# Reshaping a nanobody against a Hydrogenophaga VOC family protein

The surface this nanobody covered was built mostly from β-strands, edged by loops and parts of helices, with aromatic side chains lying among acidic and basic ones. It belongs to a VOC family protein from Hydrogenophaga, and the sequence used may represent a single domain.

Target sequence: MAITKLRLAYHVHDDVAALSAFYEKALGFEYLFQDADRWLEMKVGDARFALASRAEAAEACRGPVLVFDSDDLEADADAIRRHGGEVTGQRDMGAHGRTLTARDPSGTVFQLFARPKGRHPT

Starting nanobody (VHH): QVQLQESGGGLVQAGGSLRLSCAASGTTVSSYPFGWYRQAPGKEREFVATISSTGSTKYADSVKGRFTISRDNAKNTVYLQMNSLKPEDTAVYYCAVHEGPLYSDIYWGQGTQVTVSS

Here is the predicted structure of the unmutated complex.
């Protein structure tokens, strides 16, 4: 089995700090960290939720993006294509891991993430 | 391999000061966001302070004006200066870094105990 978990969901917005105030104040999400204007992440129980600038976000997404962990990006890409999906892009950051961007048959954009074996975030 | 080692904790009287250090290896303190988090007994780990890759800082409301996060790029170390300490600040303090695509890799230190007596 190639998909192993739902890693995170992120919502796209040009001003991540401004939008984070809504989730923090109205919904009680816990702030975790921010990197410049590119990414702001919060915790919702055990789940990860983030706000991402357009520059950091998957191309052509129209709403929130679900990101899943994959242990075999090539096998998953093939399965996506066989079942009516489309692979629209890939990003390779070497030792930091790889992402793949896809559409399901309805046109919804999602991403897969794979890291090199032996890398174990805490 | 990313490793973070906290130090500088200890026992201090209320109103006192401590400086925590987070020495990093396998990563660079100016390349990714770092943060300090704390966990008191019976409570969930909570955000204390962060410093972004560009040097911008953010603080939890409960520590604003008393705590300062900073970094020394030459020593590859992040600091938390804690002033005007209160018994409510008693906790294990953890350093963390968030790196990789979509900030997916989180590395935690092992923690350092801070105990503030009244």
């Amino acid at each position: 089995m190639a998909i192993t978990k739902l890693r995170l969901a992120y919502h796209v917005h040009d001003d991540v700090a401004a939008l984070s105030a809504f989730y923090e104040k109205a919904l009680g999400f816990e702030y975790l960290f921010q990197d410049a204007d590119r990414w702001l992440e919060m915790k919702v129980g055990d789940a990860r939720f983030a706000l991402a600038s357009r520059a950091e976000a998957a191309e052509a997404c129209r709403g929130p993006v679900l990101v899943f962990d994959s242990d075999d990006l090539e096998a998953d890409a093939d399965a996506i294509r066989r079942h009516g999906g489309e692979v629209t892009g890939q990003r390779d950051m070497g030792a930091h891991g790889r992402t793949l961007t896809a559409r399901d048959p309805s046109g919804t954009v999602f991403q897969l993430f794979a890291r090199p074996k032996g890398r174990h975030p805490t | 391999q990313v490793q973070l080692q906290e130090s500088g904790g200890g026992l201090v009287q209320a109103g006192g000061s401590l400086r925590l250090s987070c020495a990093a290896s396998g990563t660079t303190v100016s390349s990714y966001p770092f943060g300090w988090y704390r966990q008191a007994p019976g409570k969930e780990r909570e955000f204390v302070a962060t410093i972004s890759s560009t040097g911008s800082t953010k603080y939890a409301d409960s520590v604003k004006g008393r705590f300062t996060i900073s970094r020394d790029n030459a020593k590859n170390t992040v600091y938390l200066q804690m002033n005007s300490l209160k018994p409510e600040d008693t906790a294990v303090y953890y350093c963390a870094v968030h790196e990789g695509p979509l900030y997916s890799d989180i590395y935690w230190g092992q923690g350092t105990q801070v105990t503030v007596s009244s």

All structures and outcomes here were predicted by computer, and none was tested experimentally. Residues are numbered sequentially along each chain, without an antibody numbering scheme. Each design was made from the best design so far and compared with it, beginning with a nanobody that had no reliable pose on the target.

## 1. P101L

The binder's Pro101, in CDR3, had no contacts that could be trusted before it became leucine. The P101L variant was predicted to bind worse and was dropped. Its pose was also uncertain, so contacts could not explain the loss.

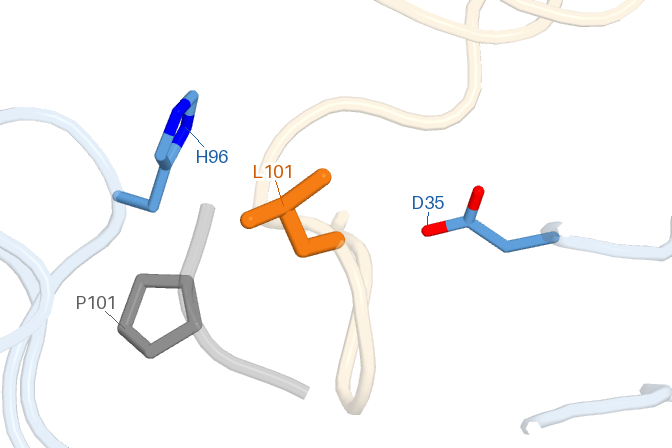
P101L near target Asp35 and His96, with the old binder laid onto the new pose (old side chain gray, new orange, target residues blue). Here and below, any dashes link polar atoms that lie close in one sampled model; the text goes by what most predictions agree on, which may be fewer bonds.

## 2. Y32A

This mutation trimmed the binder's Tyr32, in CDR1, whose partners were likewise unknown. Y32A was expected to bind more strongly and became the best design so far. The nanobody now had a credible pose, but Ala32 made no consistent target contact, leaving the reason unclear.

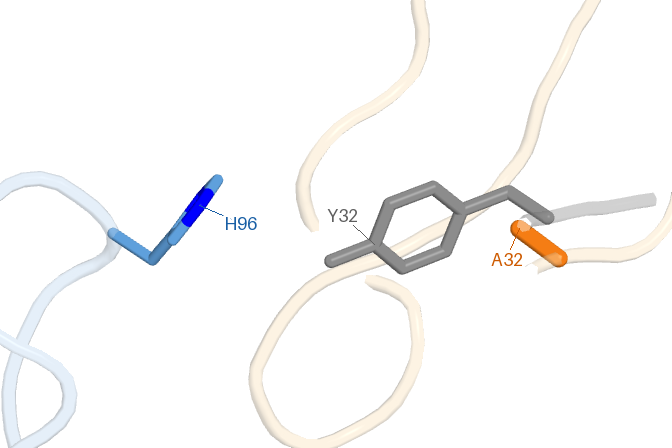
Y32A beside target His96.

## 3. Y103M

The binder's Tyr103, in CDR3, lay against target Phe33, Asp35 and Trp39 and hydrogen-bonded to Asp35, with a backbone hydrogen bond to Arg48. The modelled outcome of Y103M was a large loss, and it was discarded. No reliable pose remained. Flexible methionine has neither ring nor hydroxyl, suggesting that tyrosine had anchored the loop.

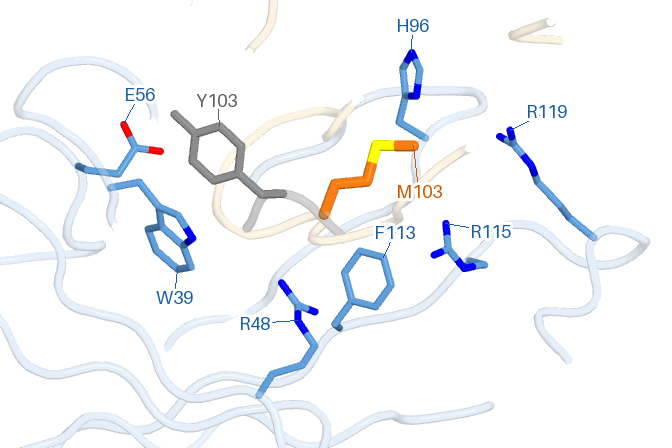
Y103M laid onto the earlier design's pose, near target Trp39, Arg48 and Glu56.

## 4. H98F and I106E

In the binder's CDR3, His98 rested on target Phe33, while Ile106 had no stable partner. This variant was predicted to bind better, and both mutations were kept. Phe98 packed against target Leu32 as well as Phe33, and Glu106 formed a salt bridge with target Arg48. A nonpolar ring on a hydrophobic patch and an acid beside a base could each have helped.

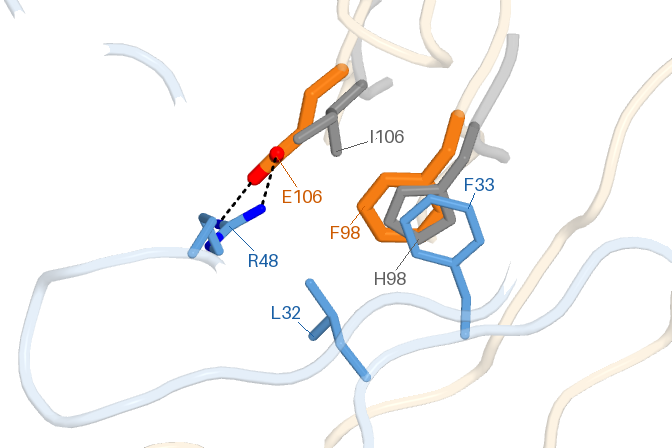
H98F and I106E with target Leu32, Phe33 and Arg48.

## 5. Y103F

This mutation removed only the hydroxyl of the binder's Tyr103, which packed against target Phe33, Asp35 and Trp39 and hydrogen-bonded to Asp35. Binding was expected to be far weaker, so tyrosine stayed. Phe103 preserved the packing but lost the hydrogen bond, and the binder's Lys58 lost its salt bridge to target Glu24. The ring alone was apparently insufficient.

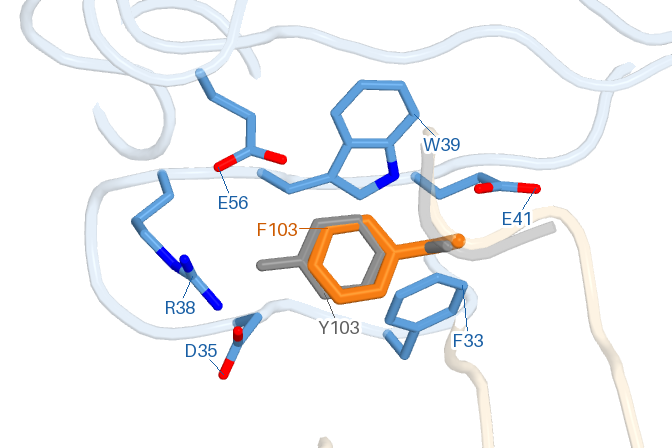
Y103F among target Phe33, Asp35, Arg38 and Trp39.

## 6. F98Y

Here a hydroxyl was added to the binder's Phe98, which sat on target Leu32 and Phe33. The computed outcome was a loss, and phenylalanine was retained. Like the original histidine, Tyr98 reached Phe33 but not Leu32. This patch probably prefers a wholly nonpolar ring.

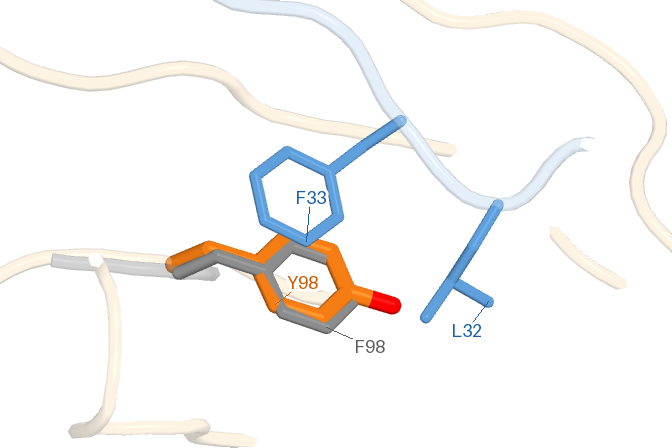
F98Y beside target Leu32 and Phe33.

## 7. A32Y and Y107H

The binder's Ala32 had no regular partner, while Tyr107, in CDR3, hydrogen-bonded to target Arg119. This variant was modelled as a better binder and became the best design so far.

The restored Tyr32 only grazed target Met93 and His96, and His107 made no lasting contact. Elsewhere in the binder, Pro101 traded target His96 for Arg98, Leu102 gained target Gln111, and Tyr103 gained target Glu56. The benefit may have come from CDR3 settling differently, and neither mutation could be credited alone. Evidently, alanine's earlier advantage did not make it essential.

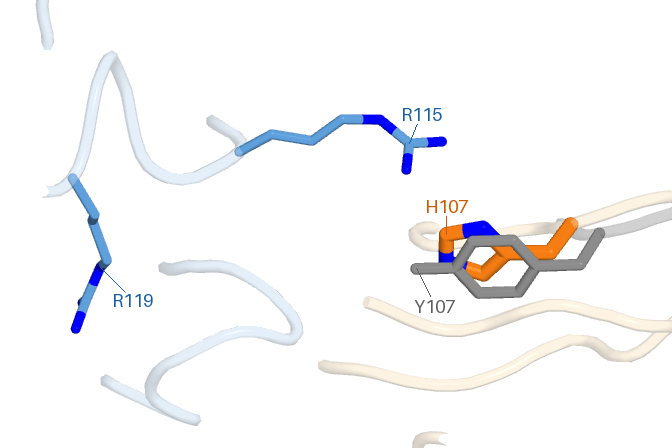
Y107H near target Arg115 and Arg119.

## 8. P33V and Y103D

The binder's Pro33, in CDR1, lay on target Phe33 and Asp35. Its Tyr103 touched both, plus Trp39 and Glu56, and hydrogen-bonded to Asp35. Predicted binding was far weaker, and the pair was rejected. The pose shifted, with Val33 keeping only Asp35 and Asp103 merely brushing target Arg7. A short carboxylate probably suited this aromatic, acidic site poorly, though valine may have shared the blame.

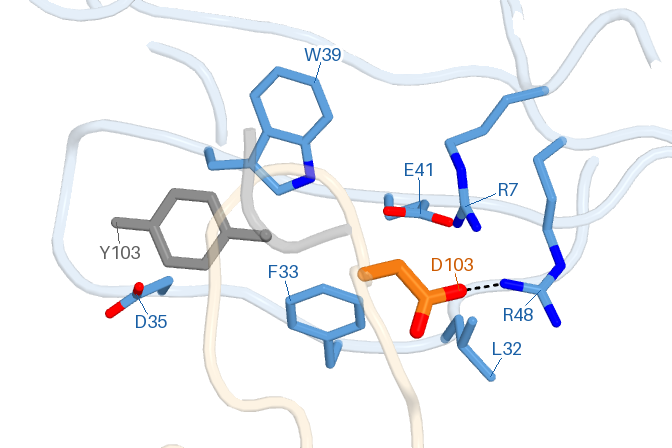
Y103D near target Arg7, Phe33, Asp35 and Trp39.

## 9. S104W

The binder's Ser104, in CDR3, nestled against target Arg7 and Phe113, with a backbone hydrogen bond to Arg7. The predicted outcome of S104W was a loss, so serine stayed. Trp104 kept those interactions and added target Leu8, Tyr10, Trp39, Val67 and Thr99. However, the binder's Pro101 left target Gly97 and Arg98, suggesting that the extra bulk disturbed the loop.

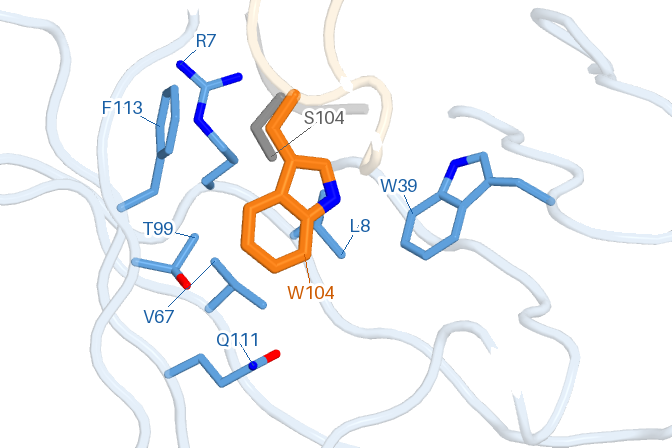
S104W among target Arg7, Leu8, Trp39, Val67 and Phe113.

## 10. L102I and D105E

In the binder's CDR3, Leu102 packed against target Trp39, Val67, Thr99 and Gln111, while Asp105 hydrogen-bonded to target His96 and formed a salt bridge with Arg115. This variant was computed to bind far worse and was dropped.

The pose moved, leaving Ile102 on target Trp39 and Glu56 and Glu105 paired with target Arg119. Both mutations conserved chemistry but changed branching or length, so shape probably mattered at one or both positions.

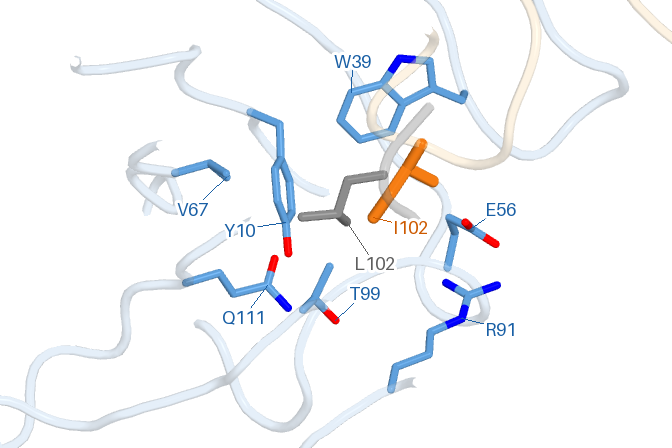
L102I near target Trp39, Glu56, Val67, Thr99 and Gln111.

## 11. Y103G and S104T

The binder's Tyr103 occupied the site around target Phe33, Asp35 and Trp39, and Ser104 adjoined target Arg7 and Phe113. Much weaker binding was expected, and neither mutation was kept. Gly103 made only a backbone hydrogen bond to Arg7, and Thr104 touched only Phe113. The binder's CDR2 also lost contacts with target Tyr31 and Asp35. Removing the tyrosine side chain was a likely cause, although threonine was not tested alone.

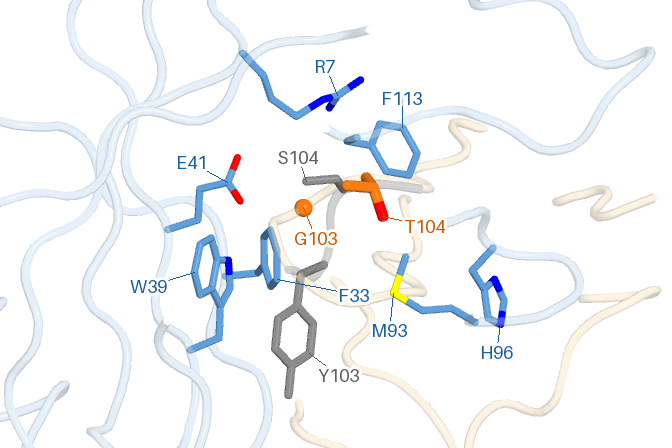
Y103G and S104T near target Arg7, Phe33, Trp39 and Phe113.

## 12. T54D

The binder's Thr54, in CDR2, made glancing contact with target Asp35 and Ala36. Modelled binding was about the same with T54D, which was not adopted. Asp54 rested on Ala36, and the binder's Ser52 exchanged packing on Asp35 for hydrogen bonds to it and the Ala36 backbone. These changes at the rim seemed to offer no net benefit.

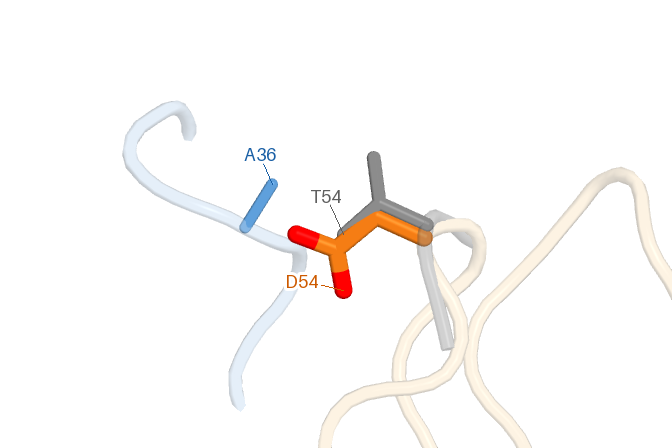
T54D beside target Ala36.

## 13. K58I

The binder's Lys58, in CDR2, formed a salt bridge with target Glu24 and leaned on Tyr31. The K58I variant was predicted to bind about equally well, and lysine remained. Ile58 packed against target Tyr31 and Gln34. Either this compensated for the salt bridge, or the bridge had contributed little.

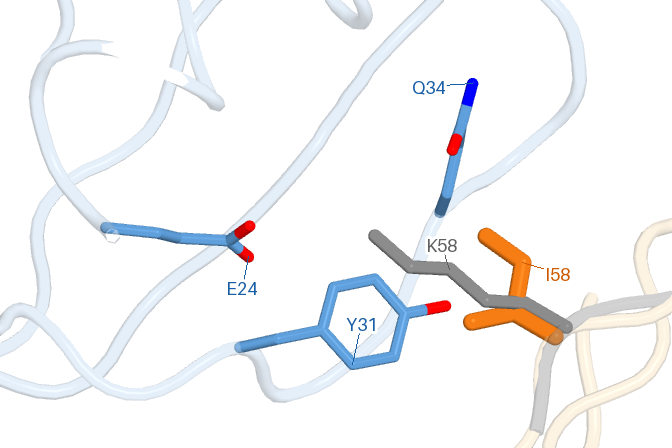
K58I with target Glu24, Tyr31 and Gln34.

## 14. E99A

The binder's Glu99, in CDR3, touched and hydrogen-bonded to target His96. The E99A variant was expected to bind more strongly and became the best design so far. Ala99 still touched His96, which now also hydrogen-bonded to the binder's Thr27 and packed against its Tyr32. The binder's Asp105 gained a salt bridge with target Arg119. The smaller, neutral side chain may have let CDR1 approach more closely.

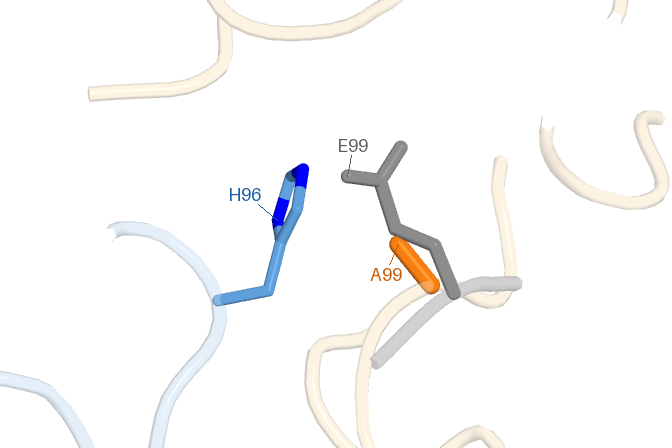
E99A beside target His96.

## 15. S104H

Histidine replaced the binder's Ser104, which lay against target Arg7 and Phe113 and made a backbone hydrogen bond to Arg7. The computed outcome was a loss, and serine was kept. His104 added target Leu8 but gave up the hydrogen bond. As with tryptophan, a larger side chain seemed to gain packing at the expense of loop placement.

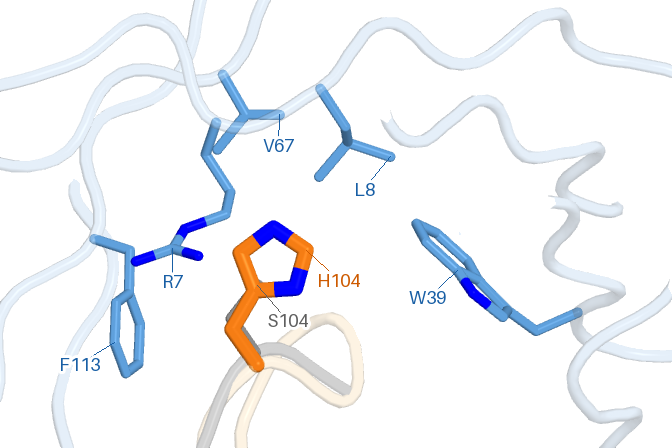
S104H among target Arg7, Leu8 and Phe113.

## 16. L102F and Y103V

The binder's Leu102 sat among target Trp39, Val67, Thr99 and Gln111, while Tyr103 filled its aromatic site and hydrogen-bonded to target Asp35 and Arg38. This variant was predicted to bind far worse and was discarded. Phe102 kept leucine's partners and added target Phe113. Val103 made a backbone hydrogen bond to target Arg7 but retained only Phe33 of tyrosine's partners. That loss probably dominated, leaving phenylalanine's own effect unknown.

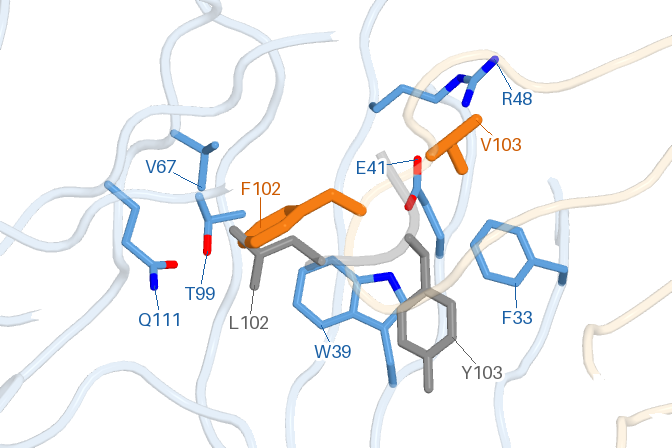
L102F and Y103V near target Phe33, Trp39, Val67, Thr99 and Gln111.

## 17. F98Y and L102R

The binder's Phe98 covered target Leu32 and Phe33, and Leu102 occupied the pocket by target Trp39 and Val67. Far weaker binding was expected, and the pair was rejected. No dependable pose was found. F98Y alone had done less harm in an earlier design, so placing arginine's charge in a largely nonpolar pocket plausibly added to the damage.

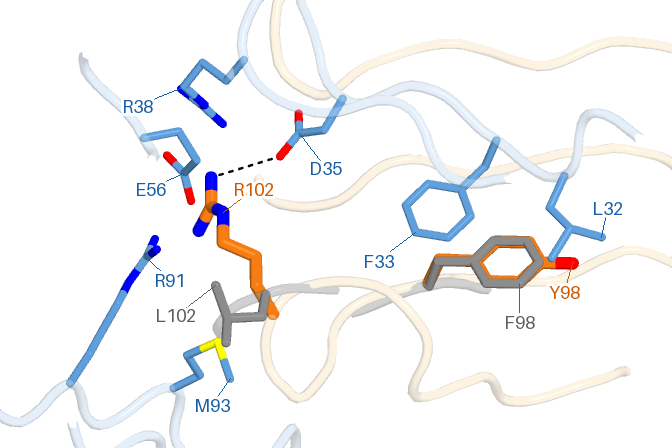
F98Y and L102R near target Leu32, Phe33, Asp35 and Glu56.

## 18. T27N and S104N

The binder's Thr27, in CDR1, hydrogen-bonded to target His96, and Ser104 contacted target Arg7 and Phe113. The modelled outcome was a loss, and neither mutation was carried forward. Asn27 had no stable partner, while Asn104 kept serine's packing but lost the backbone hydrogen bond to Arg7. The binder's Asp105 also parted from target Arg119. Either mutation could have been responsible.

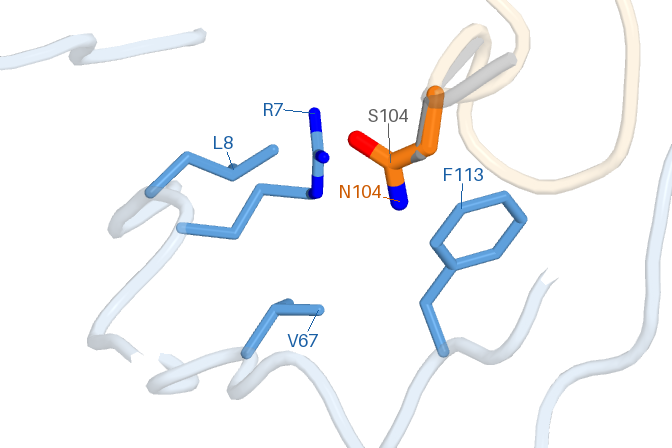
S104N among target Arg7, Leu8, Val67 and Phe113.

## The resulting nanobody

Design 14 was the best overall, carrying H98F, E99A, I106E and Y107H, with Tyr32 restored. It was predicted to bind far better than the starting nanobody, through a confidently modelled interface.

Final sequence: QVQLQESGGGLVQAGGSLRLSCAASGTTVSSYPFGWYRQAPGKEREFVATISSTGSTKYADSVKGRFTISRDNAKNTVYLQMNSLKPEDTAVYYCAVFAGPLYSDEHWGQGTQVTVSS

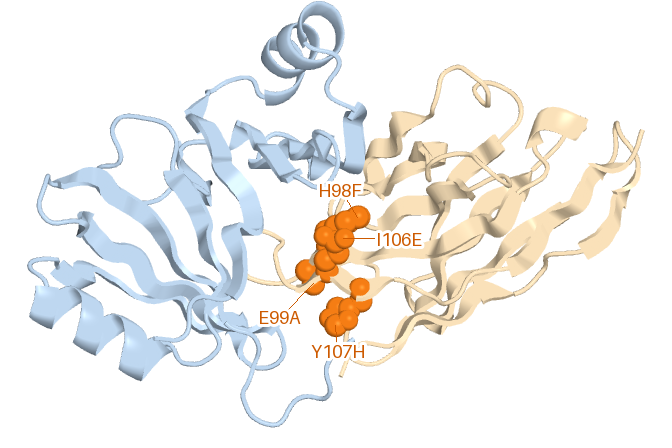
The final complex, with the target pale blue, the binder pale orange and side chains that differ from the start shown as orange spheres.

## What this target wants from a binder

The predictions favored an interface centered on CDR3, above all on the binder's Tyr103. Its ring packed against target Phe33 and Trp39, and it hydrogen-bonded to target Asp35 and Arg38. Every design replacing it fared far worse, even with phenylalanine.

Around that anchor, the models favored a nonpolar ring at binder position 98 for target Leu32 and Phe33, and small residues at 99 and 104. The binder's Pro101 lay against target Met93 and Phe113, and its Leu102 fitted by target Trp39 and Val67. Acids at binder positions 105 and 106 paired with target Arg115, Arg119 and Arg48, while the binder's His107 ultimately hydrogen-bonded to Arg119.

The binder's CDR1 and CDR2 added support around target His96, Tyr31 and Asp35, and its framework residues Tyr37 and Phe47 met target Leu32 and Tyr31, respectively. Binder positions 54 and 58 tolerated the mutations tried.

The predictions argued against replacing the binder's Tyr103, enlarging Ser104, adding a hydroxyl to Phe98 and, less certainly, putting a charge at position 102. They favored keeping CDR3 well seated over simply adding contacts.